Point mutations in a minibinder modeled against a bacterial CGGC domain

The starting design was a helical minibinder of 87 residues that lay against a bacterial CGGC domain-containing protein, mainly through its third and fourth helices. The effects on binding described here were estimated from computed structures, and neither the effects nor the structures have been tested experimentally.

Target sequence: MTKVGIIRCEINEFFCPLTSGLRCAEQGTEGFQYYENAQVVGIFTCHCPGNNVGELAKILKSKGAEAIHISTCMFASKNGSGWTLVGGGFCEKCDALMETMHQATGLPCIKGTAHLPNGFTPSIPYT

Starting binder sequence: GLSEEEVLELYLELEGADKDSEEARRLLSLIFEGLLELEEDEKHAPFVQSIQRRIGFIAREYPLVQRQFQKYMVAVFYGEEAYEALN

Predicted complex (target, then binder):
């Protein structure tokens, strides 16, 4: 069982309780497909522009996280056709935030929780 | 339905309006109706996402905008059935 932390967007927090993301972690599906299963040890909301995201990542690591997952709505969007990378997500700085968290902790930072968009394959968390 | 240009004009009016007013409520209703129609075609995804993001930032500070944004995003993410449960 891999311990993971989740970073989510403050805009998404207005309407999304992360139910599908938590289920996917438990089942080892979607963004968590490279784990047998995952235990979510903590969730933080990123408040734009994310100036403290490195410190949030350190806290998640201190709670035993071995990887940090970025919620899908940060880099993808839902429309009438389903989930897509076209147009991106709520976060225009997703890659930069992930690099900051990786530099702060040494942990792999993985795009995706539930609802991976068509054509998107999440990164392998142990390389 | 409304074009991207027409929705953008409504958004700009919203940006300048009193965010606690009935005018803002009216503008949000028109904007969200337009976005629901535009999002049926993926070519509009960058525009729809841009407007959603901008209104989401306004929602952080204004309760009226936040409630209207929440209702709209519930419809987008969870469908009409979930939206109707909020009414």

On one side of the site, binder Phe57, Ala59, Arg60, Gln66, Phe69 and Met73 covered a largely hydrophobic patch around target Ile11, Phe14 and Phe15. On the other, the binder's third helix followed the target's glycine-rich loop from Val86 to Glu92. Salt bridges joined binder Arg53 to target Glu92 and binder Arg60 to target Glu10. Each mutant was made from, and compared with, the best design so far, termed the incumbent.

Mutation of Met73 to Phe, in the fourth helix, lowered predicted affinity. The methionine had rested against target Phe15, and the ring kept that contact while also reaching target Phe90. The added contact does not explain the decline, although a rigid ring may fit here less easily than a flexible chain.

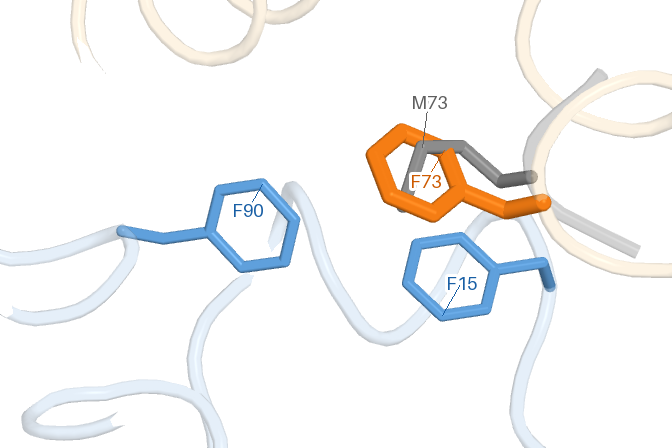
Binder Met73 to Phe beside target Phe15 and Phe90, with the old side chain gray, the new one orange and target residues blue. Only one of the repeated predictions is pictured each time, with dashes for its possible hydrogen bonds; some don't hold up in repeat predictions, and the text doesn't count them.

Changing Arg53 to Asp, in the third helix, left predicted affinity about the same. The arginine had formed the salt bridge with target Glu92 and hydrogen bonds to the backbone of target Gly89 and Phe90. Aspartate gave these up, lay against Phe90 and placed a like charge near Glu92. The contacts do not account for this tolerance, and the incumbent kept arginine.

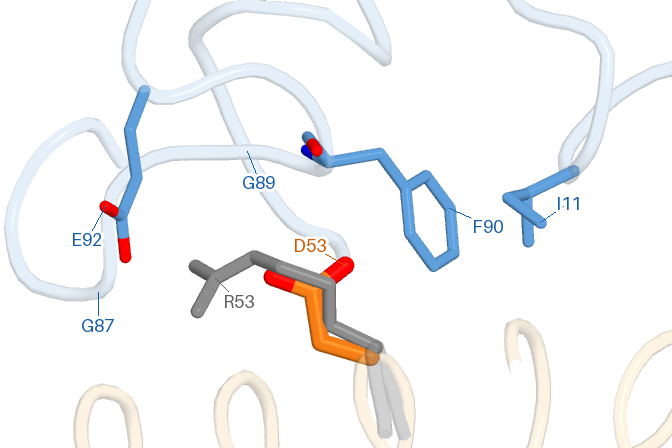
Binder Arg53 to Asp, with target Gly89, Phe90 and Glu92.

For Glu40 to Asp combined with Phe69 to Asn, the predicted effect was negative. Position 40, in the second helix, had no stable target contact with either residue. Phe69, in the fourth helix, had bridged target Ile11, Phe14 and Phe15, whereas the small, polar asparagine engaged none of them. Lost hydrophobic packing was the likelier cause, though this pair alone could not establish it.

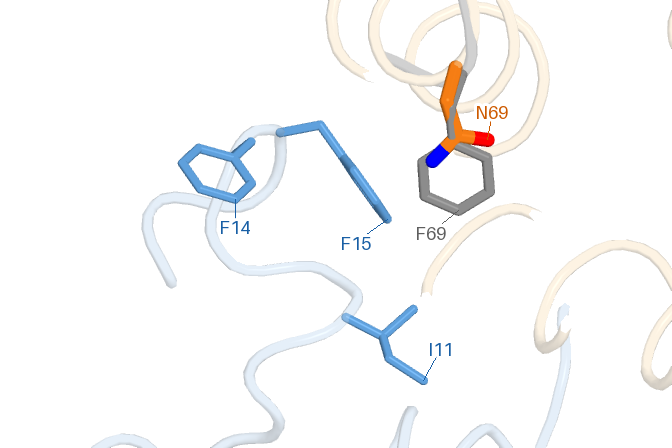
Binder Phe69 to Asn, with target Ile11, Phe14 and Phe15.

Predicted affinity fell sharply with Gln66 to Ile and Phe69 to Ile, both in the fourth helix. Ile66 touched target Phe14 as the glutamine had. Ile69 also met Phe14 but no longer reached target Ile11 or Phe15. Hydrophobicity alone may therefore be insufficient at position 69, although the two mutations were not separated.

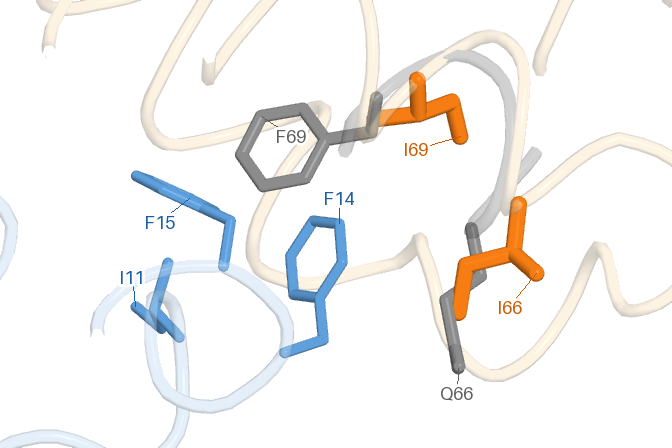
Binder Gln66 to Ile and Phe69 to Ile, with target Ile11, Phe14 and Phe15.

Met73 to Trp had a strongly negative predicted effect. Like phenylalanine before it, tryptophan added target Phe90 to the existing Phe15 contact. Elsewhere, however, binder Gln49 and Phe77 lost hydrogen bonds to target Gly89 and Lys78, respectively. The larger ring fared worse than the smaller, suggesting that bulk here disturbs the surrounding interface.

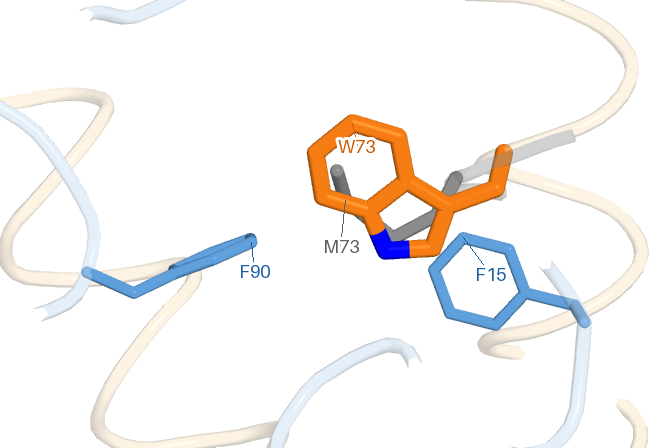
Binder Met73 to Trp, with target Phe15 and Phe90.

The mutant carrying Ala45 to Glu, in the third helix, was comparable to the incumbent in predicted affinity. Glutamate retained the alanine's contact with target Val86, reached target Gly87 and hydrogen-bonded to target Ser77. These gains may have been offset, since binder Pro46 lost contact with Gly87 and binder Arg53 lost its bond to target Phe90. Alanine was retained.

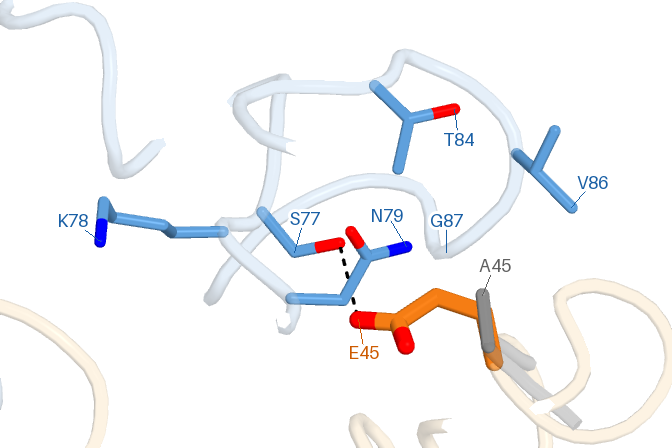
Binder Ala45 to Glu, with target Ser77, Val86 and Gly87.

With Gln52 to Arg, also in the third helix, predicted affinity rose. The glutamine had only grazed target Phe90, while arginine formed a hydrogen bond to the backbone of target Lys78. Its length and hydrogen-bond donors probably suited it to reaching that strand. Nearby, binder Gln49 gained contacts with target Ser77 and Gly87. This mutant became the incumbent.

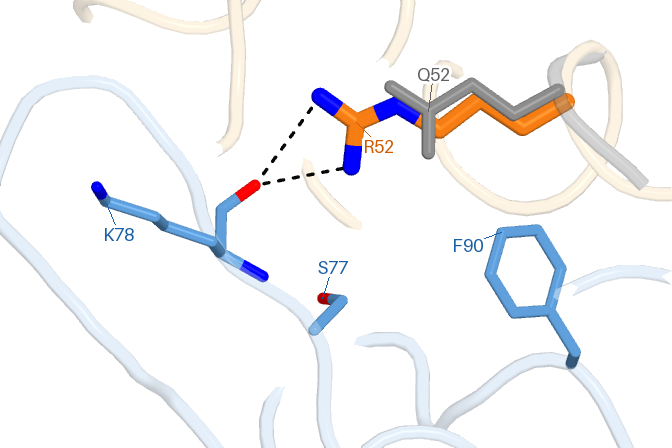
Binder Gln52 to Arg, with target Ser77, Lys78 and Phe90.

Phe69 to Asn, now made alone on the Arg52 background, reduced predicted affinity. In this incumbent the ring contacted target Phe90 as well as Ile11, Phe14 and Phe15, and asparagine again held no stable contact. Binder Ala59 and Arg60 also lost their packing against Phe14. The mutation was thus unfavorable by itself, supporting the inference that this patch needs a broad nonpolar side chain.

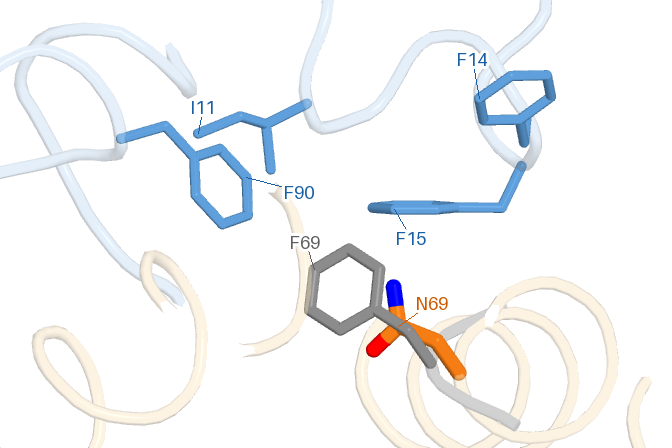
Binder Phe69 to Asn, with target Ile11, Phe14, Phe15 and Phe90.

A large fall in predicted affinity accompanied Glu40 to Leu together with Gly56 to Val. Position 40 merely brushed target Gly80 before and after. Gly56, in the third helix, had sat at the edge of contact with target Ile11 and Phe14. Valine pressed against Ile11, while binder Arg53, Ala59 and Arg60 each lost some packing. The branched side chain may have wedged the helix away, but its effect was not isolated.

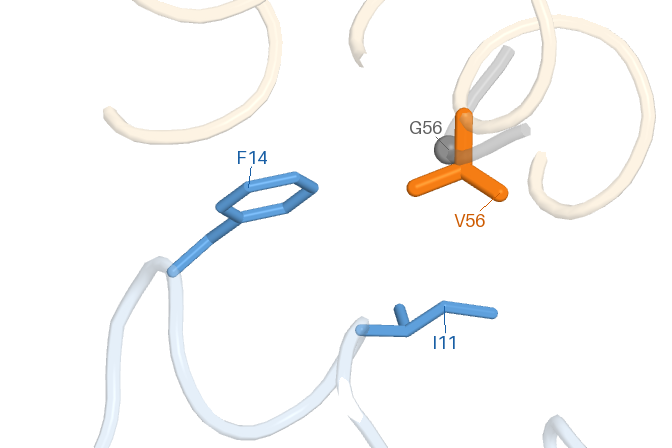
Binder Gly56 to Val, with target Ile11 and Phe14.

Glu84 to Arg made no appreciable difference to predicted affinity and was not kept. Neither residue at this fifth-helix position made a lasting target contact, which presumably explains the indifference to charge reversal.

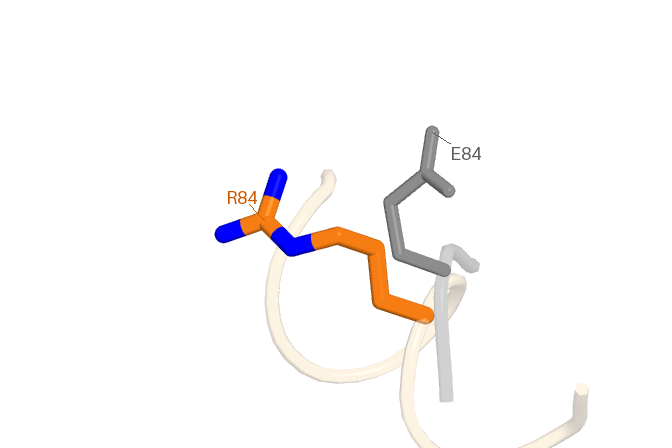
Binder Glu84 to Arg, with no target residue close enough to be drawn.

The predicted effect of Glu39 to Asn, in the second helix, was neutral. Both residues lay against target Asn79 and made a backbone-to-backbone hydrogen bond with target Gly80, which needs no particular side chain. Asparagine added a bond to the backbone of target Lys78, but binder Val76 stopped packing against that lysine. The incumbent stood.

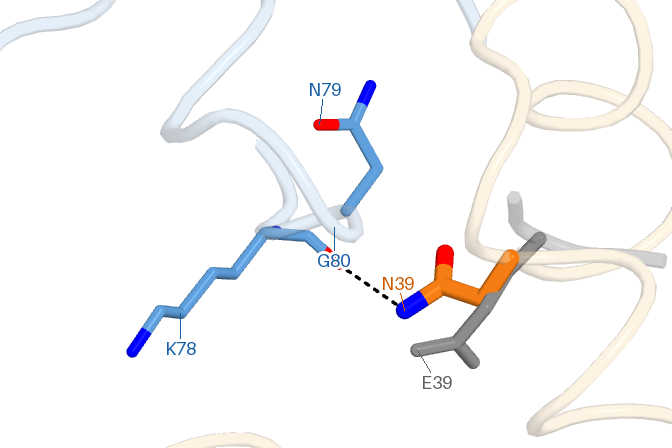
Binder Glu39 to Asn, with target Lys78, Asn79 and Gly80.

When Gln66 was changed to Arg, predicted affinity held steady, and glutamine stayed. Both side chains leaned on target Phe14, probably through their aliphatic portions, so the polar tip appeared to matter little.

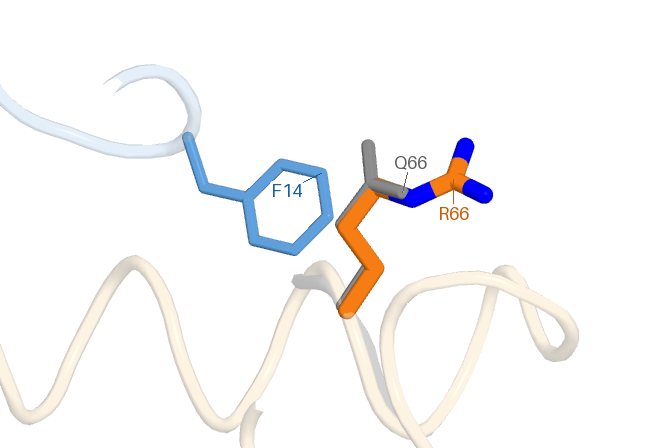
Binder Gln66 to Arg, with target Phe14.

Glu42 to Pro, early in the third helix, left predicted affinity essentially unchanged. Glutamate had hydrogen-bonded to target Thr84 and touched target Val86, whereas proline only skimmed target Asn79. Binder Ala45 shifted its contact from Val86 to Asn79. This edge of the interface seemed able to rearrange at little cost, and the mutation was not carried forward.

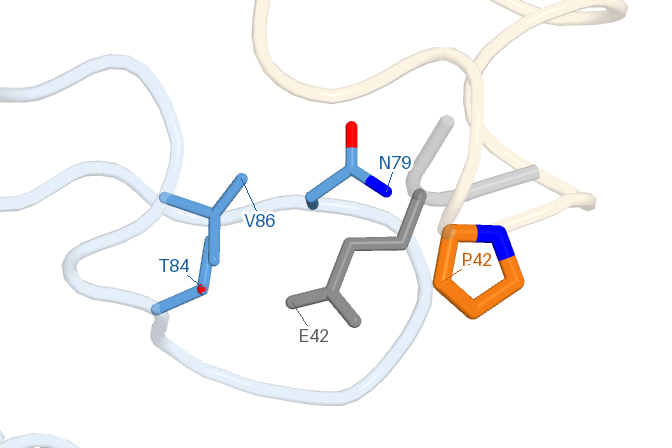
Binder Glu42 to Pro, with target Asn79, Thr84 and Val86.

Gln49 to Met and Phe77 to Gln together had a positive predicted effect. In the third helix, methionine gave up the glutamine's hydrogen bond to target Gly89, kept its packing on target Ser77, Gly87 and Gly89, and added target Phe90. In the fourth helix, Gln77 preserved contacts with target Phe15 and Trp83 and the backbone bond to target Lys78, losing only the packing against that lysine. A flexible nonpolar chain plausibly suited the surface beside Phe90, but neither mutation can be credited alone. Both entered the incumbent.

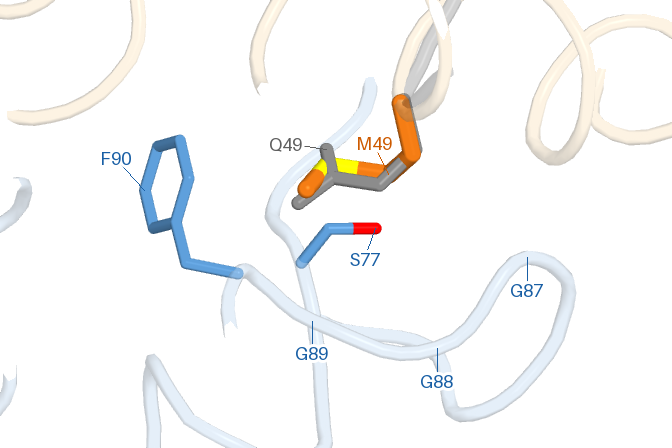
Binder Gln49 to Met, with target Ser77, Gly87, Gly89 and Phe90.

Predicted affinity scarcely moved with Glu40 to Gln, which was not adopted. Both residues remained marginally in contact with target Gly80, consistent with a peripheral position where charge matters little.

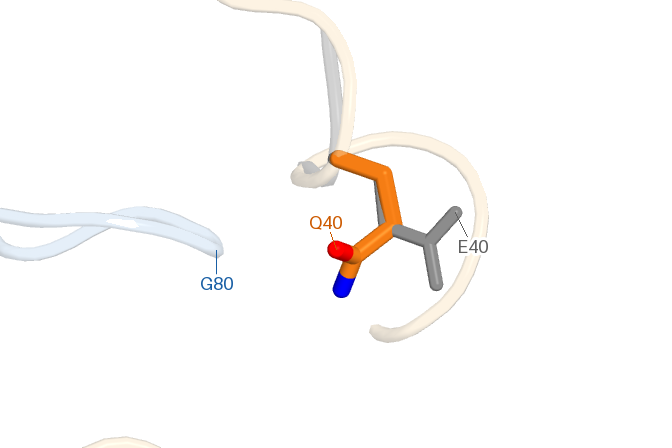
Binder Glu40 to Gln, with target Gly80.

Replacing Arg52 with Trp caused a steep drop in predicted affinity. The arginine had bonded to the target Lys78 backbone and packed against target Phe90. Tryptophan lost the bond and hardly met Phe90, and binder Val76 lost its packing on Lys78. As the glutamine result also suggested, this position appeared to reward a long, flexible hydrogen-bond donor.

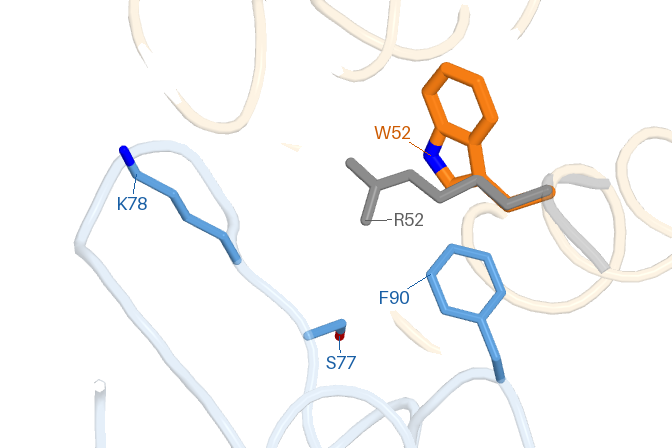
Binder Arg52 to Trp, with target Ser77, Lys78 and Phe90.

The best design overall carried Gln49 to Met, Gln52 to Arg and Phe77 to Gln. Its predicted affinity was far above that of the start, and its interface was modeled with confidence.

Final binder sequence: GLSEEEVLELYLELEGADKDSEEARRLLSLIFEGLLELEEDEKHAPFVMSIRRRIGFIAREYPLVQRQFQKYMVAVQYGEEAYEALN

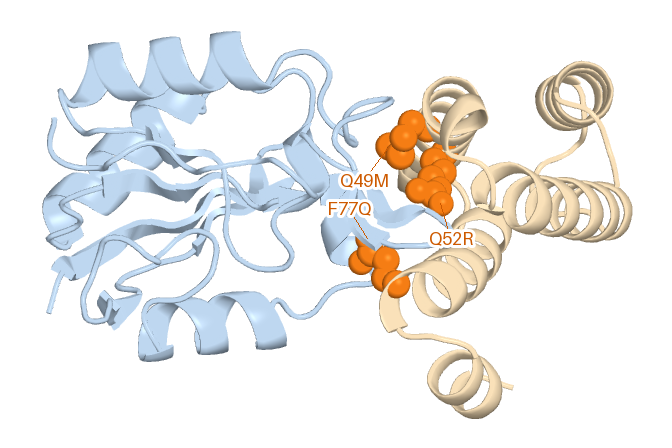
The final complex, with the target pale blue, the binder pale orange and side chains that differ from the start as orange spheres.

For this target, the predictions favor a phenylalanine at binder position 69 spanning target Ile11, Phe14, Phe15 and Phe90, with a flexible methionine beside it at 73. They also favor arginine at 52, reaching the target Lys78 backbone, and methionine at 49 along the glycine-rich loop, when paired with glutamine at 77. Binder positions 39, 40, 42, 45, 53, 66 and 84 each tolerated a substitution without predicted gain. The models argue against aromatic rings at 73, tryptophan at 52 and a small polar residue at 69. Less certainly, because they were tried only alongside other mutations, isoleucine at 69 and valine in place of Gly56 are also best avoided.